Interviewer: How does a binder grip a site made mostly of loops, where charged side chains and prolines leave little continuous hydrophobic surface? That is the problem this NUDIX hydrolase from Bacteroidota poses for a nanobody.

The target sequence is: MAYPQNIKVTVDAVVFGYQREDLQVLLIQRKNDPFQGKWALPGGFVEDDEALDTAAARELEEETGVHTSNLTQLYTFGKPERDPRARAISVAYYTEVDQSEINPQAATDAAETRWFSTRKLPELAFDHAEILAKAKEAFLNR

The starting nanobody is: QVQLVETGGGLVQPGGSLRLSCTASGFTFSLNGMTWYRQAPGKQRELVAVIGILGKYTNYTDSVRGRFTISRDNTKNMVYLQMNSLKPEDTAVYYCNVPLFDSWGQGTQVTVSS

Backbone model:
Amino acid sequence: MAYPQNIKVTVDAVVFGYQREDLQVLLIQRKNDPFQGKWALPGGFVEDDEALDTAAARELEEETGVHTSNLTQLYTFGKPERDPRARAISVAYYTEVDQSEINPQAATDAAETRWFSTRKLPELAFDHAEILAKAKEAFLNR
Amino acid sequence: QVQLVETGGGLVQPGGSLRLSCTASGFTFSLNGMTWYRQAPGKQRELVAVIGILGKYTNYTDSVRGRFTISRDNTKNMVYLQMNSLKPEDTAVYYCNVPLFDSWGQGTQVTVSS
């Protein structure tokens, strides 16, 4: 018996930076439903002919203007209802950038982009709070 | 070809109830979340309710929370909206939607009037 499978793959990028001793993360504000107005990690769907790390870098640049070639794959998040739009899994990445050399700006699916202290995070879309928590653990233990 | 057909609209008095249905075809229904939207005359389309692929995740706009219930039947490829305690401000055309395909039905009119 064939098992029909029409599952989407997304990528999400956790971009860290320090302001003095404060570890911060770069977030985008969602422009559209679901979660309109909520903050989220930069990310999106992987294209048909696209490698995962290429997708992560592309989505990060498209949504924030941040360019980096140093994304580390973190973990795969696959709970069935993590994305209310469809059955979608996310392959998450993380990196650190020099916040002083970056001037992020919002793009197509974001109303705004902003740095937040990892100690005072806004309410996040999807399962992005879980992704960020895992990324922070991995980042601080490297 | 994605097709969505809404039914169950009508005229109802304030405090009444209606159950909307949406029949879906042309895609793998059980792997896609479903959404109800509504549009009142002269207003933009607004989100009403969202349901995840298993029917366990649901969410509602504040103005309908506690009064409306979204559900789905993956064996029949249907999504439902049970609307209780209807108010005149619920008057609108109601649409079901598959967000990832940006696909919409023709809508069904709900009118709440004395």

Designer: It combines backbone hydrogen bonds with small patches of packing. With each chain numbered sequentially, the nanobody's CDR1 loop lies against target N6, R85 and R87, CDR2 gathers around target E81, and CDR3 reaches target K8 and F45. All structures and binding changes here come from computation, not experiment. Each design is compared with the working design, the best so far.

Interviewer: What do the nanobody substitutions L31W in CDR1 and Y57R in CDR2 do?

Designer: Together they are computed to be unfavorable. L31 originally rests against target N6 and R87, and Y57 against target P84. The variant cannot be placed reliably, so its contacts are unknown.

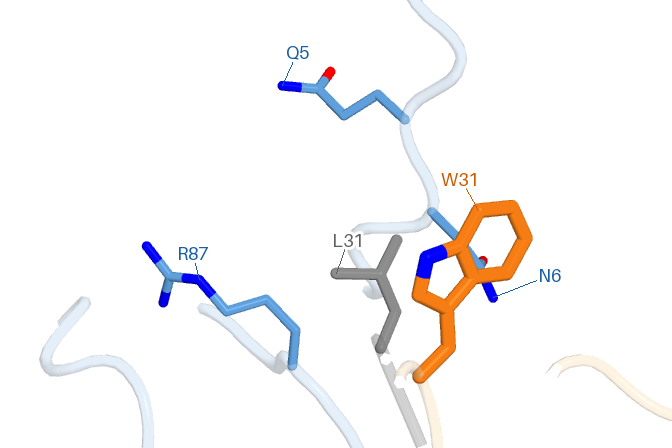
L31W beside target Q5, N6 and R87, with the old side chain gray, the new one orange and target residues blue. These views use one predicted model apiece and draw its polar contacts as dashes; the description keeps to bonds found in a majority of the models.

Interviewer: And G52K, in CDR2?

Designer: It is computed to be unfavorable. The glycine only grazes target E81 and P84. Lysine could in principle pair with that glutamate, but no dependable structure emerges. Perhaps the position lacks room for a side chain.

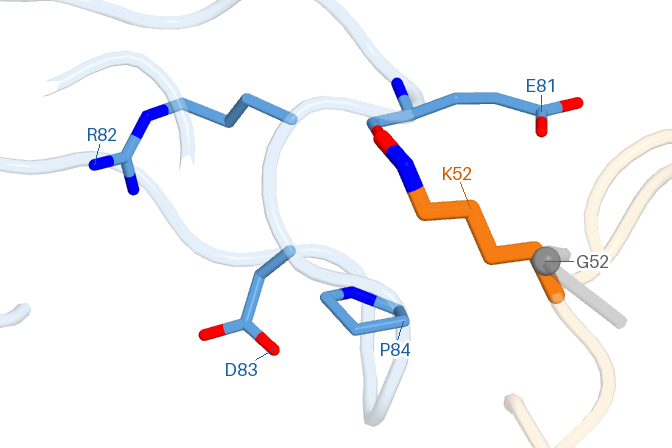
G52K with target E81, R82, D83 and P84.

Interviewer: What about G33P in CDR1 with L100F in CDR3?

Designer: The computed effect is unfavorable. G33 makes a backbone-to-backbone hydrogen bond with target R85, while L100 meets target K8, F45, R85 and A86. Proline restricts the backbone and lacks an amide hydrogen, which may matter, but the new arrangement is uncertain.

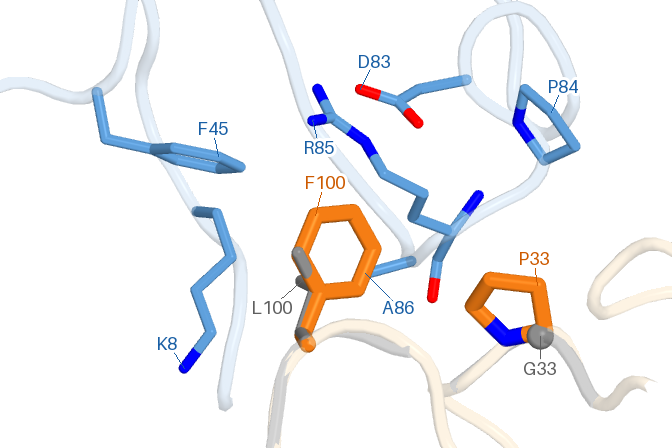
L100F and G33P laid onto the earlier pose, near target K8, F45 and R85.

Interviewer: Suppose those leucines turn polar, with L31Q and L100E?

Designer: That is computed to be unfavorable, with no clear binding geometry. Both leucines pack against the target, and putting a charge beside target F45 could cost more in lost hydration than nearby K8 repays.

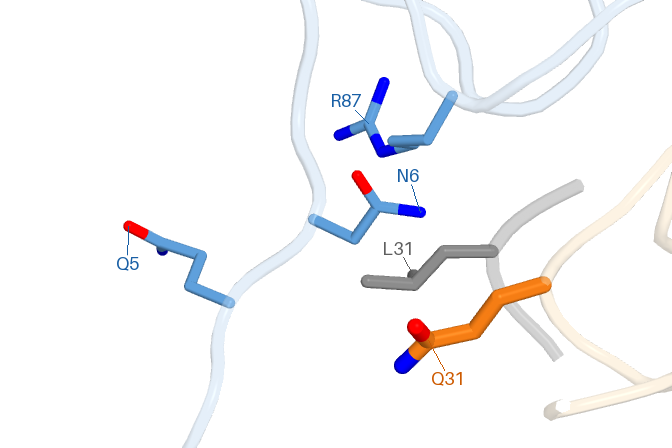
L31Q with target Q5, N6 and R87.

Interviewer: How do G33P, I53L and Y57I fare?

Designer: Unfavorably, by computation. I53 in CDR2 fits against target P80, A86 and R87. This design reshapes that side chain, removes the ring beside target P84 and constrains CDR1. Without a trustworthy structure, the cause stays open.

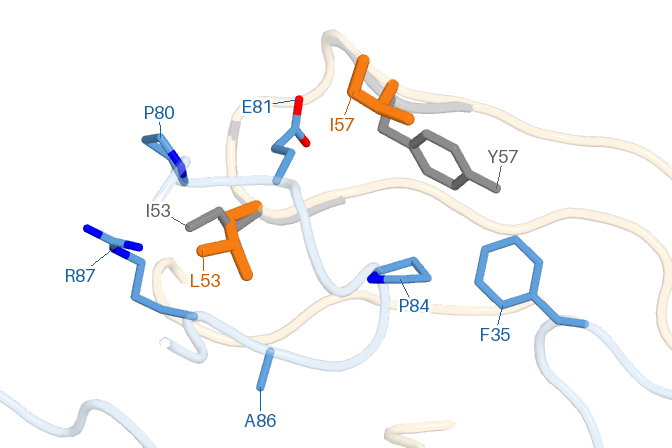
I53L and Y57I laid onto the earlier pose, near target P80, P84, A86 and R87.

Interviewer: What of G52Y and G55N in CDR2, with P99V in CDR3?

Designer: The set is computed to be unfavorable. The glycines only brush target E81, as P99 does target R85, and the new contacts are unresolved. Glycine permits turns that other residues resist, so CDR2 may lose its shape.

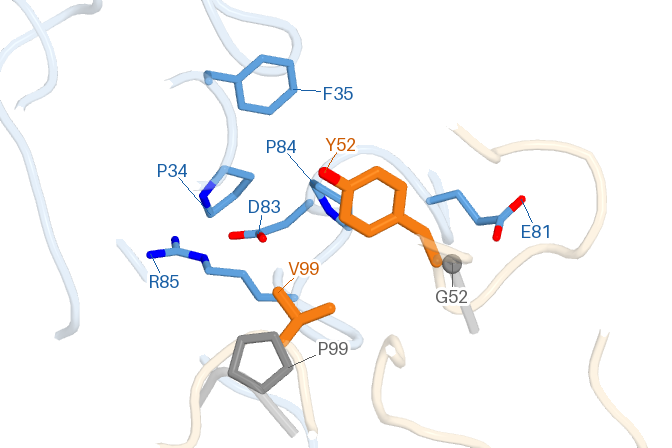
G52Y and P99V laid onto the earlier pose, near target E81, P84 and R85.

Interviewer: And L31T, L54I and L100T?

Designer: These too are computed to be unfavorable. Each loop gives up a packing leucine, including L54 against target E81. All three replacements branch close to the backbone and might fit poorly, though no reliable model shows this.

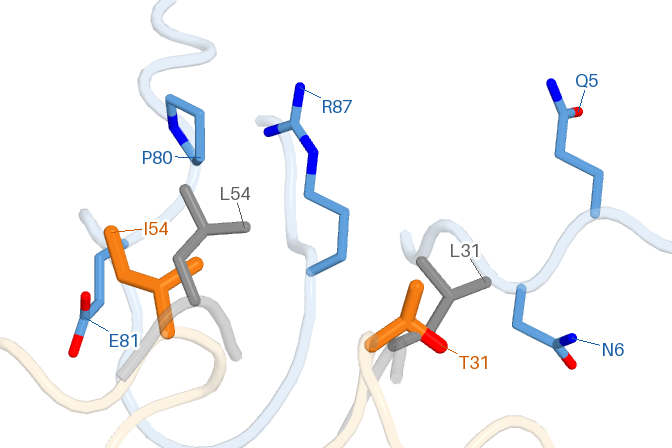
L31T and L54I with target N6, P80, E81 and R87.

Interviewer: What happens with G33L and I53R?

Designer: The pair is computed to be unfavorable, and its placement is uncertain. Leucine may crowd the backbone bond to target R85, while arginine brings positive charge to where I53 meets target R87.

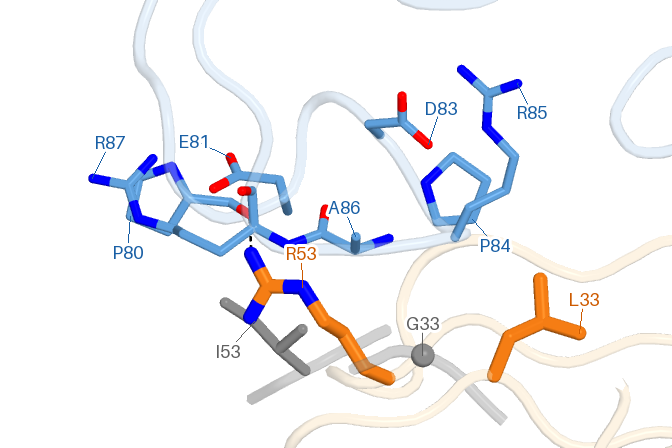
I53R and G33L with target E81, R85, A86 and R87.

Interviewer: And G52T with L54F?

Designer: The computed result is unfavorable. Both add bulk near target E81, which accepts hydrogen bonds from the CDR2 backbone. Disturbing that cluster is a plausible cost, but the new contacts are unknown.

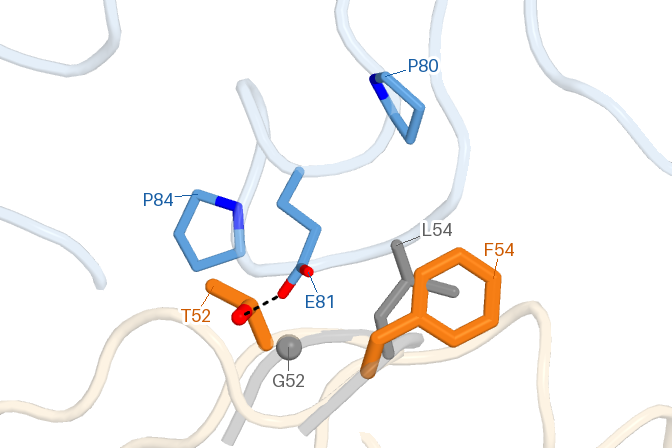
L54F and G52T with target P80, E81 and P84.

Interviewer: What does P99M do alone?

Designer: It is computed to be favorable, and replaces the starting sequence as the working design. Where proline scarcely reaches target R85, methionine packs against it, probably because a flexible nonpolar chain can follow the arginine's hydrocarbon stem.

Other contacts shift too. I53 gains a backbone bond with target P84, K56 packs against target E81, and Y57 reaches target P34. Meanwhile, I53 and Y57 lose their backbone bonds to E81, and L100 leaves target A86.

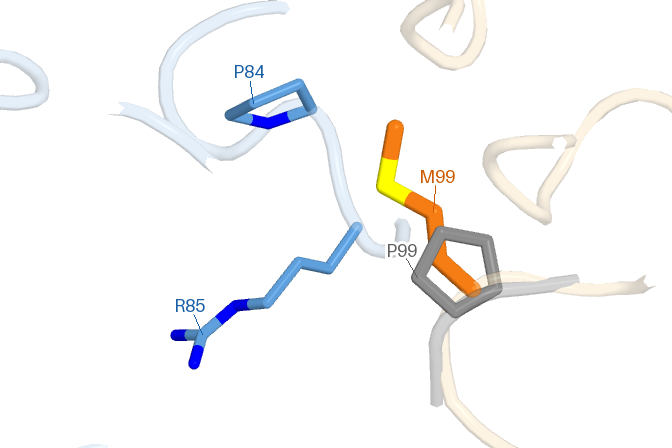
P99M with target P84 and R85.

Interviewer: From there, what about Y57W and L100I?

Designer: They are computed to be roughly neutral, and are not kept. Tryptophan retains packing with target F35 and P84, loses P34 and the hydrogen bond to F35's backbone, and bonds to E81 through its own backbone. I100 keeps target F45 and R85 and adds A86. With further exchanges along CDR2, gains and losses seem to cancel.

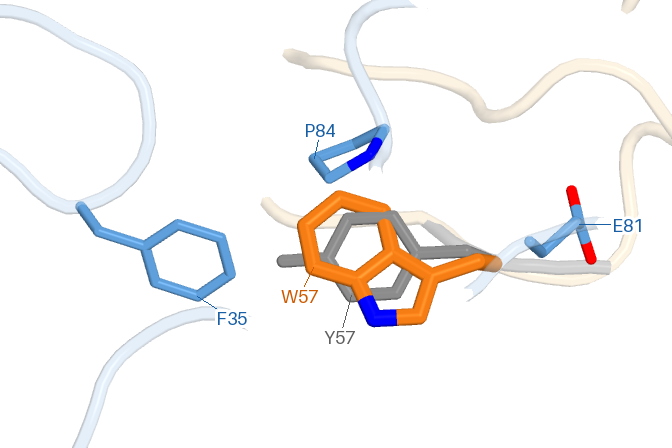
Y57W with target F35, E81 and P84, the old binder laid onto the new pose.

Interviewer: And Y57W with L31E and G33H?

Designer: That combination is computed to be strongly unfavorable, with no credible placement. Glutamate puts a charge where L31 rests on target N6, and histidine may obstruct the close backbone approach to target R85. Neither is tested alone.

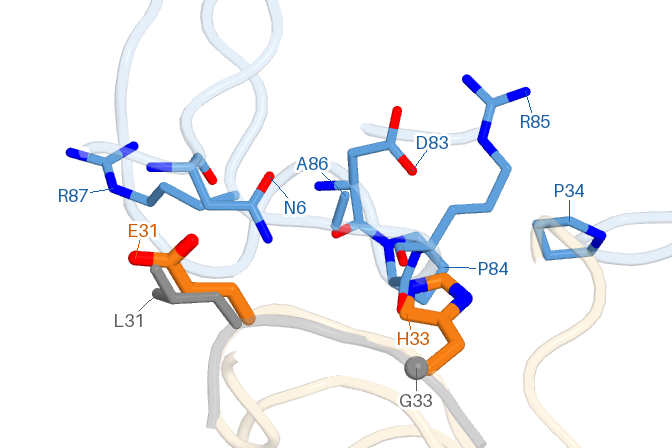
G33H and L31E laid onto the earlier pose, near target N6, R85 and R87.

Interviewer: What if Y57W comes with N32D, in CDR1?

Designer: The computed change is strongly unfavorable. N32 only skims target R85, and no reliable structure shows aspartate pairing with it. Since Y57W is tolerated alongside L100I, suspicion falls on N32D, but the contacts do not explain the loss.

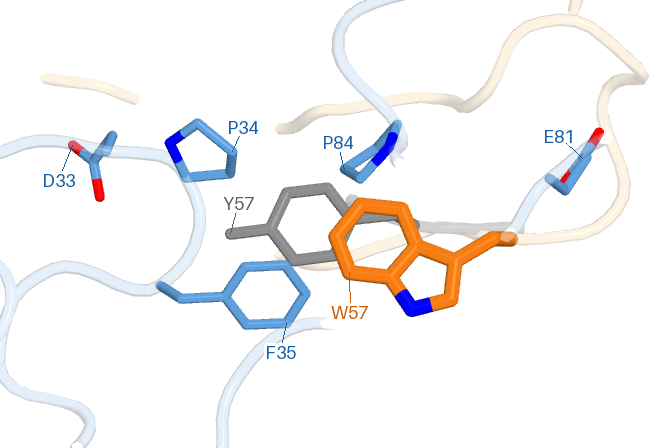
Y57W with target P34, F35, E81 and P84.

Interviewer: How about T28I in CDR1 with I53Y?

Designer: They are computed to be favorable, and both join the working design. I28 packs against target N6, which threonine hardly touches. Y53 keeps the contact with target A86 and the backbone bond with P84, adds packing against E81, P84 and R87, and forms hydrogen bonds with E81. Nearby, L54 reaches target P80 and the G55 backbone bonds to E81. A broad ring with a polar tip seems suited to this loop, though either substitution could supply the gain.

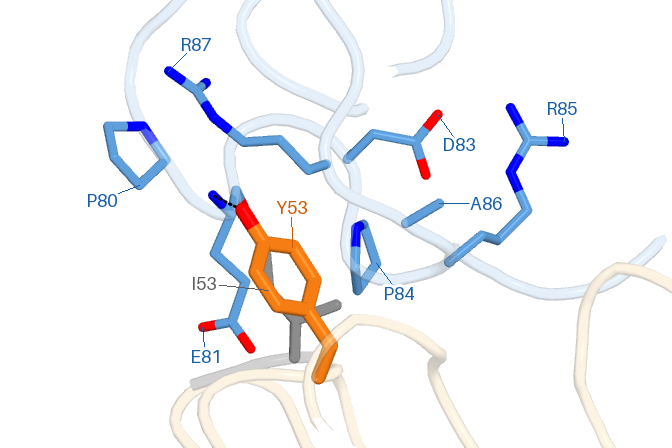
I53Y with target E81, P84, A86 and R87.

Interviewer: What follows from Y53S and L54S?

Designer: A strongly unfavorable computed change. S53 retains only a glancing contact with target P84. S54 still meets target E81 but loses P80, and binder positions 54 to 56 all lose their backbone bonds to E81. K56 gains a salt bridge with that glutamate, apparently too little compensation. The larger side chains may hold the backbone in place.

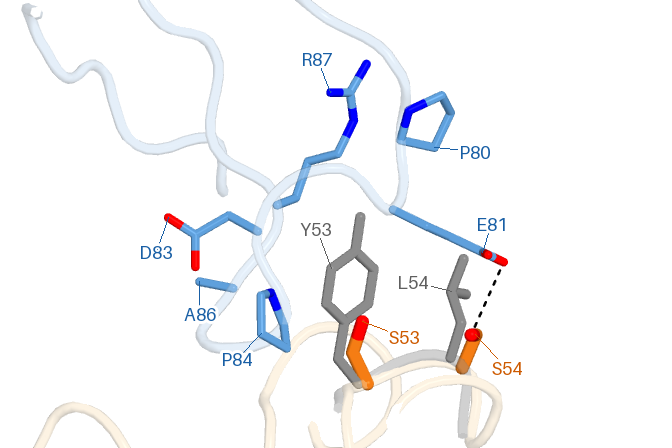
Y53S and L54S with target P80, E81, P84 and R87.

Interviewer: And Y53H by itself?

Designer: It is computed to be unfavorable. Histidine keeps target A86 and R87 and bonds to the backbone of P80, but gives up tyrosine's contacts with E81 and P84. Although L31 regains packing and a backbone bond with target R87, the smaller ring seems to span this loop less well.

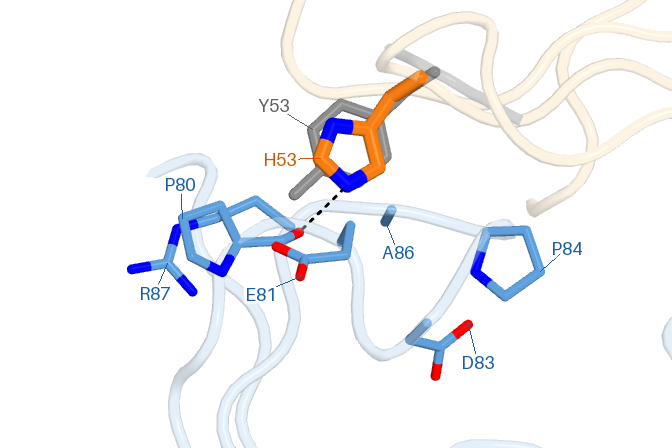
Y53H with target P80, E81, P84, A86 and R87.

Interviewer: What about Y53R, G55R and N59F, all in CDR2?

Designer: This design is computed to be strongly unfavorable. It replaces the tyrosine, a glycine bonded to target E81, and an asparagine at the edge of target D33. Its geometry is unresolved, but positive charge near E81 evidently does not offset whatever is lost.

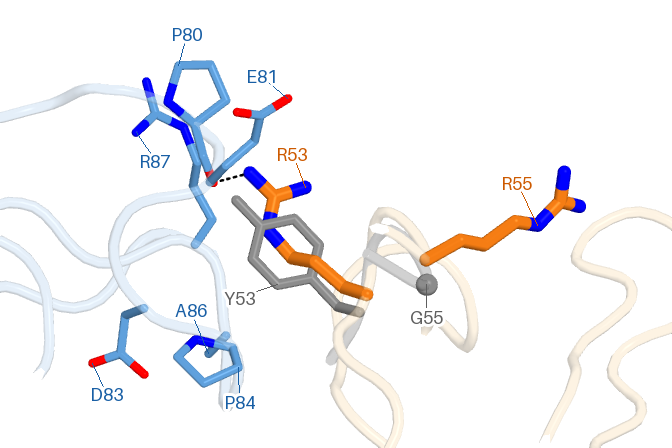
Y53R and G55R with target E81, D83, P84 and R87.

Interviewer: And V50T and T58I in CDR2, with F101E in CDR3?

Designer: The three are computed to be favorable, and all carry forward. Valine barely reaches target D33, whereas the similarly sized threonine packs against it and offers a hydroxyl for a hydrogen bond. Positions 58 and 101 make no steady target contact before or after. Y57 gains a backbone bond to target E81 as Y53 loses one. T50 offers the most visible explanation, but its effect is not isolated.

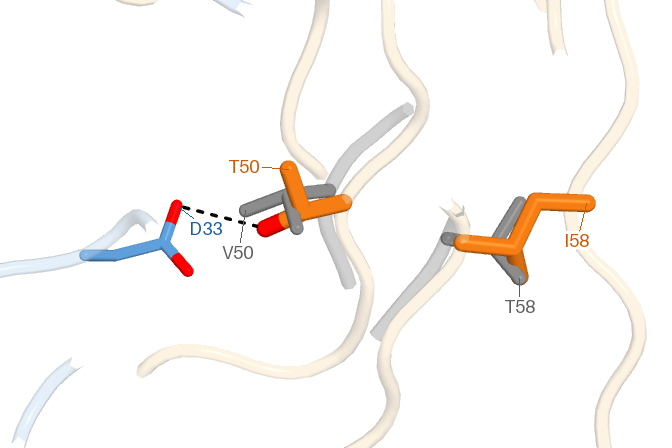
V50T and T58I with target D33.

Interviewer: Which design is best overall?

Designer: The one carrying T28I, V50T, I53Y, T58I, P99M and F101E. Its predicted binding is far better than the start's, with moderate confidence in the modelled interface.

Its sequence is: QVQLVETGGGLVQPGGSLRLSCTASGFIFSLNGMTWYRQAPGKQRELVATIGYLGKYINYTDSVRGRFTISRDNTKNMVYLQMNSLKPEDTAVYYCNVMLEDSWGQGTQVTVSS

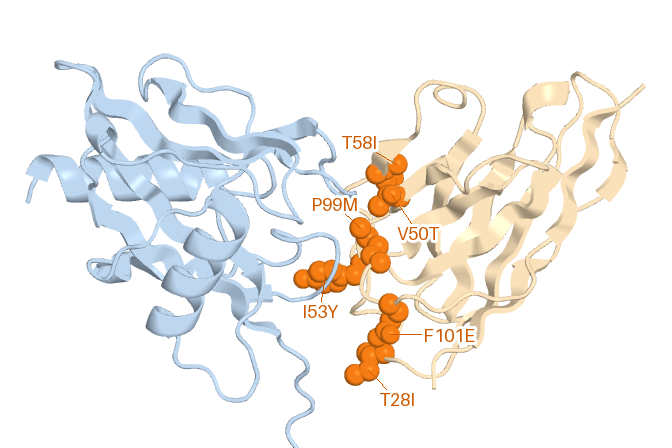
The whole final complex, with the target pale blue, the binder pale orange and side chains that differ from the start as orange spheres.

Interviewer: So what does this target want from a binder?

Designer: The predictions favor a CDR2 that offers backbone hydrogen bonds to target E81 from positions 54 to 57, supported by substantial side chains. These are tyrosine at 53, leucine at 54, and an aromatic ring at 57 against target F35 and P84. In CDR3, they favor methionine at 99 along target R85 and an aliphatic residue at 100 against target F45. Isoleucine at 28 beside target N6 and threonine at 50 beside target D33 also appear helpful, though only in combinations.

The predictions argue against lysine at binder position 52 and against shrinking Y53. More tentatively, because those substitutions come in groups, they discourage replacing G33 or G55, making L31 or L100 polar, and adding arginines to CDR2. Despite its many charges, this site appears to reward close packing and well-placed hydrogen bonds more than simple charge matching.